User: The target is an Mff-like domain-containing protein from Mycobacteriales, possibly just one domain: MSQALEWAGIASGPTGLLLGAWIKGLFEKRSRKAEASRTEAEIPKLDAEAAKIIADTAVVLVAPLKQEIADLNERLDSLEQENRDSKAKLQVAFDYIVTLLRWISRHVPDKTPPVAPALLDL

The starting minibinder has 66 residues: SEEEKEKARKRIRRLKRKEKRVERELARLKASGSTSPRNQFKISDAEFELAITRLRIEANEILLAN

Backbone model:
Amino acid sequence: MSQALEWAGIASGPTGLLLGAWIKGLFEKRSRKAEASRTEAEIPKLDAEAAKIIADTAVVLVAPLKQEIADLNERLDSLEQENRDSKAKLQVAFDYIVTLLRWISRHVPDKTPPVAPALLDL
Amino acid sequence: SEEEKEKARKRIRRLKRKEKRVERELARLKASGSTSPRNQFKISDAEFELAITRLRIEANEILLAN
């Protein structure tokens, strides 16, 4: 599965243009080989060519899905990074709040700081 | 006041129970040995929750000391 994901990048972008050119070349190659005339080996060769066409077609059909998966993974990475950034800021903010509480306790020990908003759960 | 101190004690007890739950979950995640991105995200999230919980405990301990 993970190795299949590594191959997904091969099927997208410039690879799509090469796939188009490769398909066109296959049709031209078939036309030229028709005049070479085949003997008793023709049937195994045609089976191999048919198998290759089926495999190549499967790659073309899977390529859009691989691109969509890659796009989704990229968006997930971005959202996770934003989540980490937001959490880092929250941690710094809470650390500063504790620092301020400690400072207030030292300089105004007889008074209670204002009640914190409920969202902070303090 | 005594009322505010009792509230802080209750919060500290609740927060210390949460701290232990998160510590166990973090240990479970690390013991799994998975290096998958999802497991790494869960570890990072648990580490954040643990840090925030400890800061909340410290804040209430400061309030209690007043």
């Amino acid at each position: 599965m993970s190795q299949a994901l590594e191959w997904a990048g091969i099927a997208s972008g410039p690879t799509g243009l090469l796939l188009g050119a490769w398909i066109k070349g296959l049709f031209e190659k078939r036309s030229r080989k028709a005049e070479a005339s085949r003997t008793e080996a023709e049937i195994p060769k045609l089976d191999a060519e048919a198998a290759k066409i089926i495999a190549d077609t499967a790659v073309v059909l899977v390529a859009p899905l691989k691109q969509e998966i890659a796009d989704l993974n990229e968006r997930l990475d971005s959202l996770e990074q934003e989540n980490r950034d937001s959490k880092a800021k929250l941690q710094v903010a809470f650390d500063y709040i504790v620092t301020l509480l400690r400072w207030i306790s030292r300089h105004v020990p007889d008074k209670t700081p204002p009640v914190a908003p409920a969202l902070l759960d303090l | 006041s005594e009322e505010e101190k009792e509230k802080a004690r209750k919060r500290i007890r609740r927060l210390k129970r949460k701290e232990k739950r998160v510590e166990r979950e973090l240990a479970r995640l690390k013991a799994s040995g998975s290096t998958s991105p999802r497991n790494q995200f869960k570890i990072s999230d648990a580490e954040f929750e643990l840090a925030i919980t400890r800061l909340r405990i410290e804040a209430n301990e400061i309030l209690l000391a007043n």

Where do they meet?

Advisor: The binder's second helix lies along a target helix bearing Lys87, Leu90, Gln91, Phe94, Asp95, Val98, Leu101 and Arg102, and also reaches the target's Pro113, Leu120, Asp121 and Leu122. Below, residues numbered up to 66 are the binder's, and higher ones are the target's. All structures and binding effects are computed, not measured.

User: Leu55 rests on Phe94, Asp95 and Val98, and Ile62 on Leu101 and Arg102. Do Leu55 to Met and Ile62 to Leu together make the binder stickier?

Advisor: No, it is predicted to be less sticky, so the start remains the reference, our best design so far. The mutant has no reliable modelled placement. Both changes stay hydrophobic, suggesting shape matters, but either could be responsible.

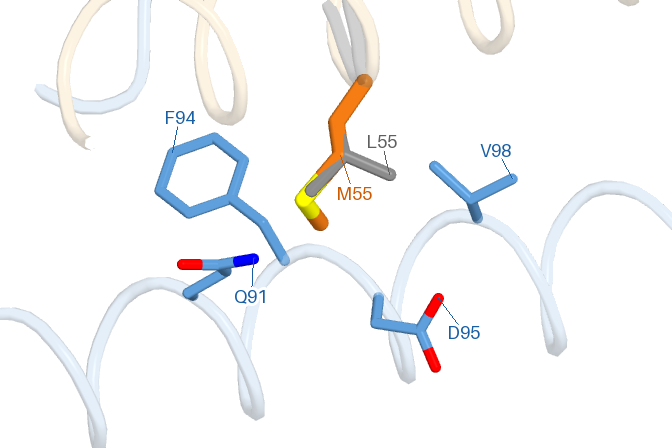
Leu55 to Met, overlaid on the reference pose near Phe94, Asp95 and Val98, with the old side chain gray, the new orange and target residues blue. These views use one predicted model apiece and draw its polar contacts as dashes; only those that persist from model to model count as bonds in the text.

User: Is Ile62 to Gln, against Leu101 and Arg102, tolerated without loss of affinity?

Advisor: No, predicted affinity falls sharply, and the binder's position is uncertain. A polar amide probably covers Leu101 poorly.

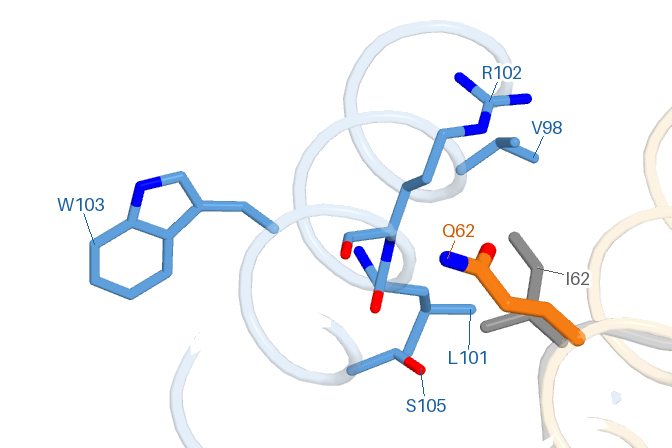
Ile62 to Gln, overlaid on the reference pose near Leu101 and Arg102.

User: Quick question: Glu4, in the first helix, only grazes Thr112. Does Glu4 to Ala improve binding?

Advisor: Yes, predicted binding goes up, and this mutant becomes the reference. Ala4 makes no lasting target contact, so contacts don't explain the gain. Alanine's preference for helices may help.

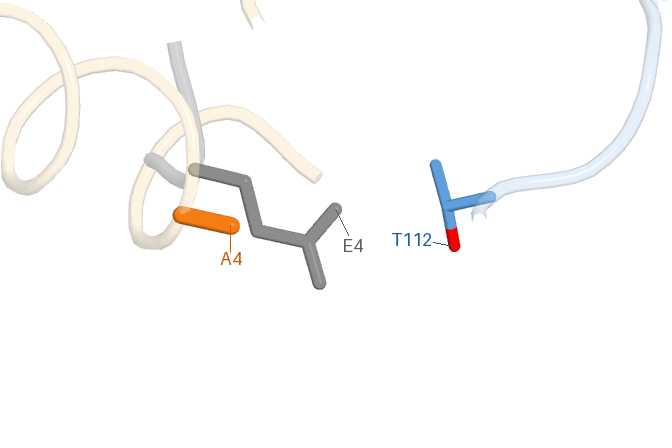
Glu4 to Ala, with the target's Thr112.

User: Phe41 now just brushes Asn83 and Lys87. Arg56 lies against Phe94, Asp121 and Leu122 and hydrogen-bonds to Leu120's backbone. Tell me whether Phe41 to Met with Arg56 to Lys improves affinity.

Advisor: Yes, predicted affinity improves, and both changes enter the reference. Met41 has no steady partner. Lys56 keeps the packing, moves its hydrogen bond to Asp121's backbone and forms a salt bridge with that residue. Ala59 gains contact with Leu122, while Asn66 stops packing against Ser105. The salt bridge plausibly helps, but neither change is tested alone.

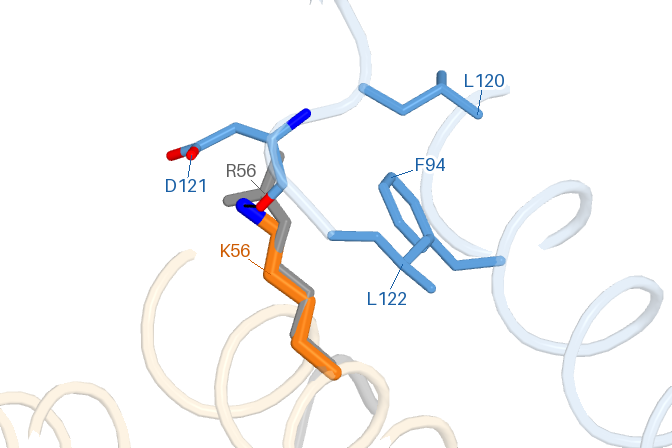
Arg56 to Lys, with Phe94, Leu120, Asp121 and Leu122.

User: Ile52 sits against Gln91 and Phe94. Assume Ile52 to Met is introduced. Is binding predicted to drop?

Advisor: No, it is predicted to stay level, and the reference stands. Met52 keeps both partners and reaches Leu90, which Phe48 loses, so the trade may cancel out.

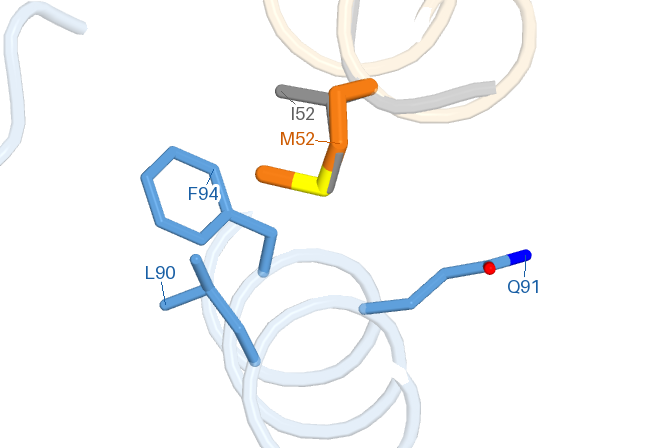
Ile52 to Met, with Leu90, Gln91 and Phe94.

User: Arg14 forms a salt bridge with Asp121, and Leu55 covers Phe94, Asp95 and Val98. True or false: Arg14 to Lys with Leu55 to Phe strengthens binding.

Advisor: False; predicted binding gets weaker. Lys14 loses the bridge, though Arg11 takes it up. Phe55 keeps leucine's partners and adds Gln91. The ring may fit awkwardly, but the two effects cannot be separated.

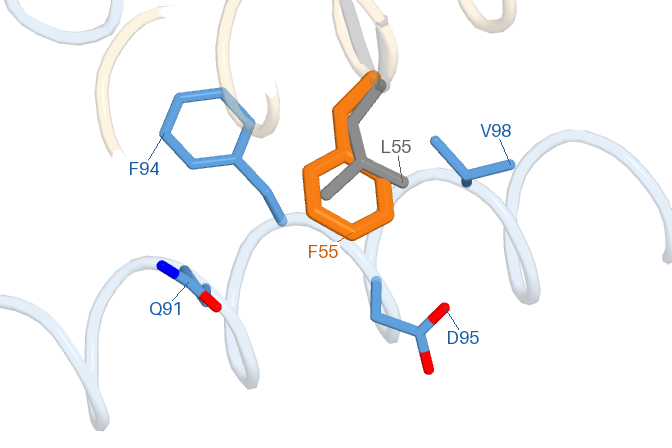
Leu55 to Phe, with Gln91, Phe94, Asp95 and Val98.

User: Does Ile52 to Pro, at the contact with Gln91 and Phe94, make the binder stickier?

Advisor: No, it is predicted to be far less sticky, with no dependable docking arrangement. Proline lacks a backbone NH for helical hydrogen bonding and probably distorts the main binding helix.

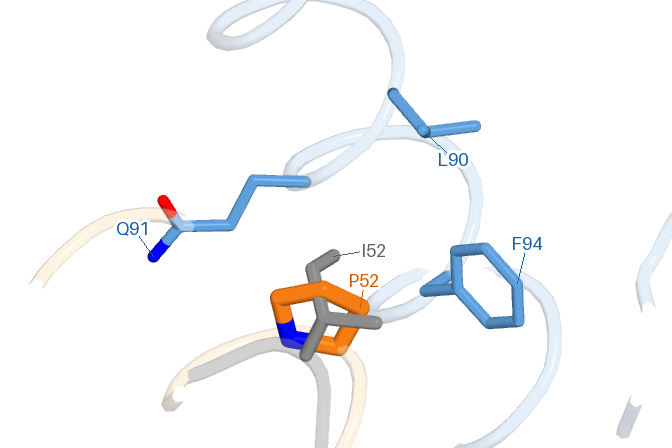
Ile52 to Pro, overlaid on the reference pose near Leu90, Gln91 and Phe94.

User: Is Ile62 to Thr, facing Leu101 and Arg102, tolerated?

Advisor: No, the prediction is a loss of affinity. Thr62 touches both partners and is branched like isoleucine, but it is smaller and more polar, so it likely buries less hydrophobic surface.

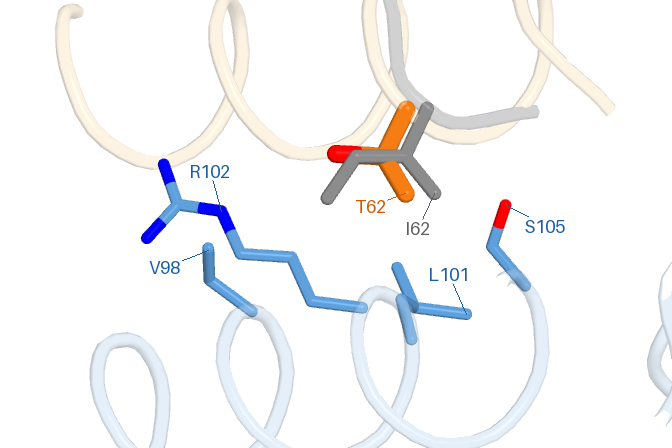
Ile62 to Thr, with Val98, Leu101 and Arg102.

User: Glu58 leans on Val98 and Arg102 and forms a salt bridge with the arginine. Quickly, does Glu58 to Lys bind better?

Advisor: No, it is predicted to bind worse. Lys58 still touches Val98 but puts a positive charge beside Arg102, probably turning attraction into repulsion.

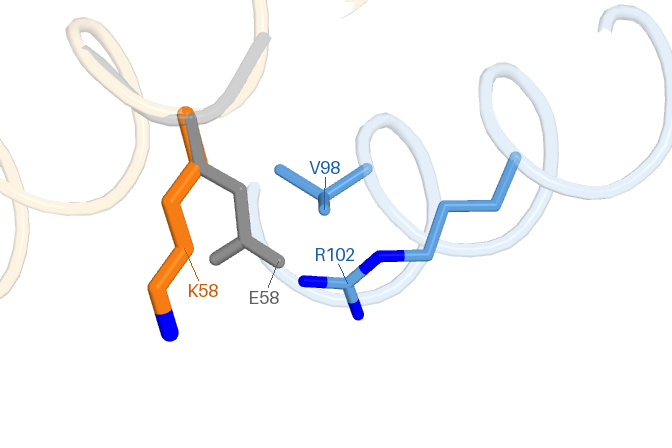
Glu58 to Lys, with Val98 and Arg102.

User: Can you tell me whether Glu58 to Gln, at that same salt bridge, improves affinity?

Advisor: No, predicted affinity drops. Gln58 keeps Val98 and hydrogen-bonds to Arg102. Since even this similarly shaped neutral residue falls short, the negative charge itself seems to matter.

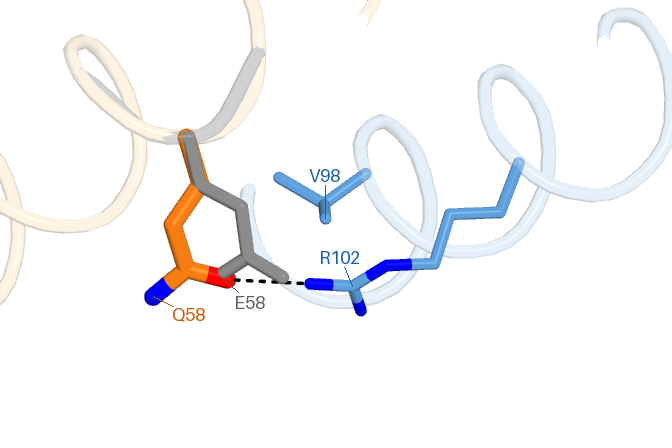
Glu58 to Gln, with Val98 and Arg102.

User: Suppose we introduce Ile62 to Glu, next to Leu101 and Arg102. Is binding predicted to drop?

Advisor: Yes, it is predicted to drop. Glu62 retains both contacts and adds a salt bridge to Arg102. That may be why it fares better than glutamine, yet it apparently cannot replace isoleucine's hydrophobic packing.

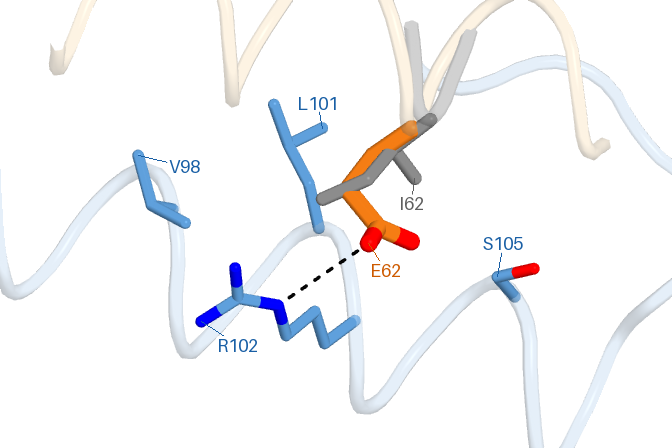
Ile62 to Glu, with Leu101 and Arg102.

User: The binder's last residue, Asn66, hydrogen-bonds to Lys111's backbone. True or false: Asn66 to Ile strengthens binding.

Advisor: False; predicted binding is essentially unchanged, so Asn66 stays. Ile66 gives up the hydrogen bond and settles against Ser105 and Pro113, seemingly an even exchange.

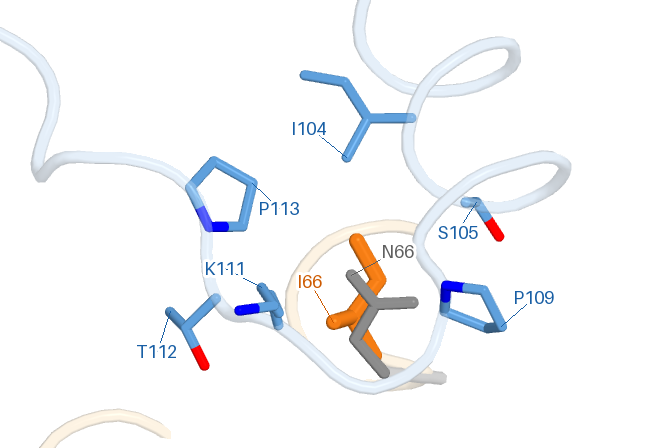
Asn66 to Ile, with Ser105, Lys111 and Pro113.

User: Does Leu55 to Ile, over Phe94, Asp95 and Val98, make it stickier?

Advisor: No, less sticky, by prediction. Ile55 keeps only Phe94, while Ala51 loses Gln91 and Ala59 loses Leu122. Branching nearer the backbone probably spoils the fit and unsettles the neighbours.

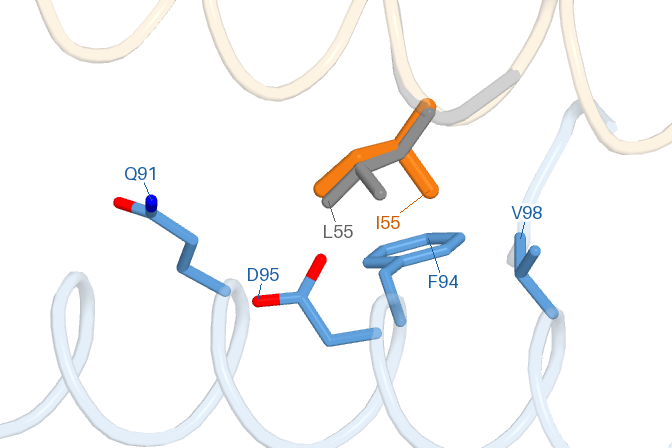
Leu55 to Ile, with Phe94, Asp95 and Val98.

User: Lys56 touches Phe94 and Leu122 and holds Asp121 by a salt bridge and a backbone hydrogen bond. Is Lys56 to Tyr tolerated?

Advisor: No, much of the predicted affinity is lost. Tyr56 meets Phe94, Leu120 and Leu122 and bonds to Leu120's backbone, but lets go of Asp121. Phe48 loses Leu90, Ala51 loses Gln91, and Ile52 loses Phe94. The missing charge and the bulky ring probably both hurt.

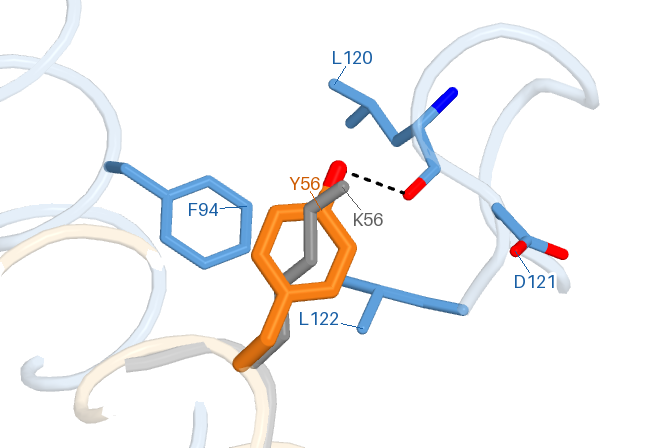
Lys56 to Tyr, with Phe94, Leu120, Asp121 and Leu122.

User: Quick one: Leu15, in the first helix, has no steady target contact. Does Leu15 to Lys improve binding?

Advisor: Yes, predicted binding goes up, making this mutant the reference. Lys15 hydrogen-bonds to Asp121's backbone and rests against Leu122, while Lys56 gains a bond to Leu120's backbone. Lysine's long, amine-tipped chain seems to let the first helix help hold the target's tail.

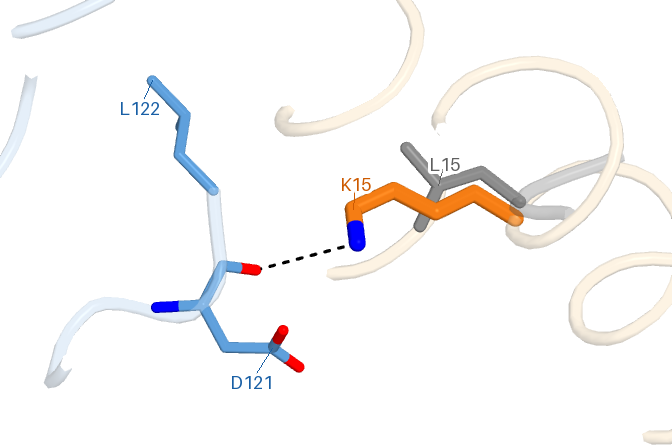
Leu15 to Lys, with Asp121 and Leu122.

User: Ala59 touches Leu122, and Ile62 touches Leu101 and Arg102. Tell me whether Ala59 to Leu with Ile62 to Tyr improves affinity.

Advisor: No, predicted affinity drops steeply, and the model finds no convincing placement. Both side chains grow, so crowding is plausible, though neither can be singled out.

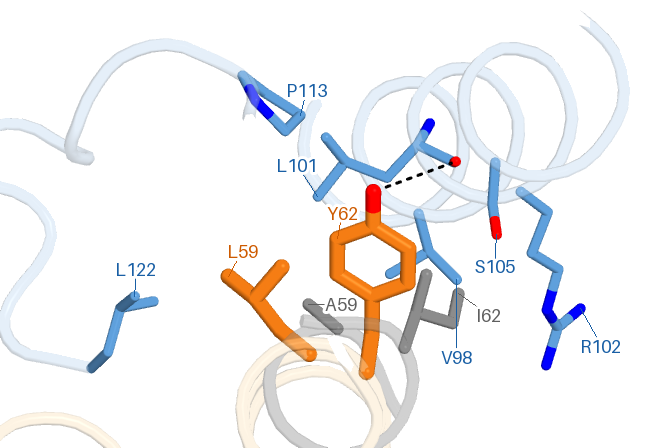
Ile62 to Tyr and Ala59 to Leu, with Leu101, Arg102 and Leu122.

User: Lys15 holds Asp121's backbone and Leu122, while Ile52 meets Gln91 and Phe94. Assume Lys15 to Tyr and Ile52 to Tyr. Is binding predicted to drop?

Advisor: Yes, it is predicted to drop a long way, and the binder shifts. Tyr15 only skims Leu122. Tyr52 keeps Phe94 and bonds to Leu120's backbone. Phe48 gains Phe94, Leu55 trades Asp95 for Ile97 and Leu122, and Lys56 loses Phe94 and its Leu120 bond. Either ring could be disrupting the original fit.

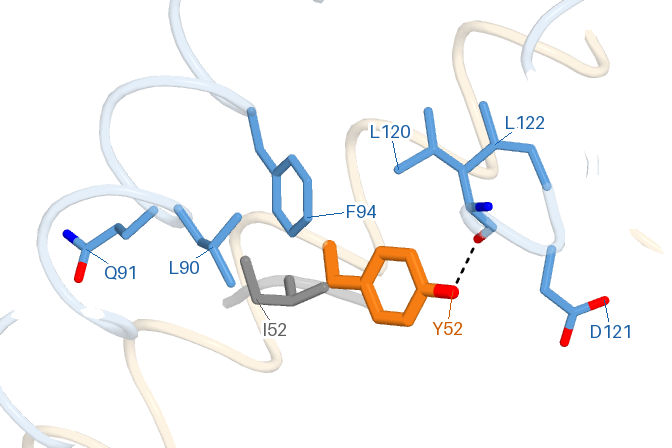
Ile52 to Tyr, with Gln91, Phe94 and Leu120.

User: Which design is best overall?

Advisor: The one carrying Glu4 to Ala, Leu15 to Lys, Phe41 to Met and Arg56 to Lys. It has a confidently modelled interface and is predicted to bind far better than the start: SEEAKEKARKRIRRKKRKEKRVERELARLKASGSTSPRNQMKISDAEFELAITRLKIEANEILLAN

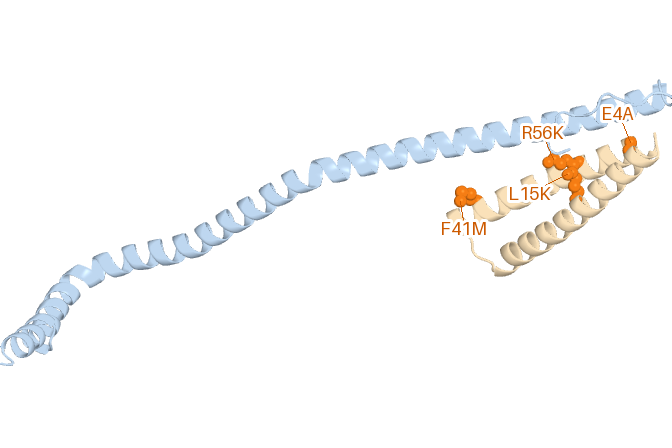
The final complex, with the target pale blue, the binder pale orange and changed side chains as orange spheres.

User: What does this target want from a binder?

Advisor: The predictions favor a closely fitted hydrophobic stripe: Phe48 on Leu90, isoleucine or methionine at 52 and leucine at 55 around Phe94, and isoleucine at 62 on Leu101. Beside it, they favor a negative Glu58 facing Arg102, and lysines at 15 and 56 holding the tail around Asp121. Asp45 pairs with Lys87 and Leu63 covers Pro113, though neither is varied. Position 66 accepts asparagine or isoleucine.

They disfavor proline at 52, isoleucine at 55, polar residues at 62, and losing the charge at 58. Every mutant adding an aromatic ring at the interface is also predicted to bind worse, although only tyrosine at 56 is tested alone.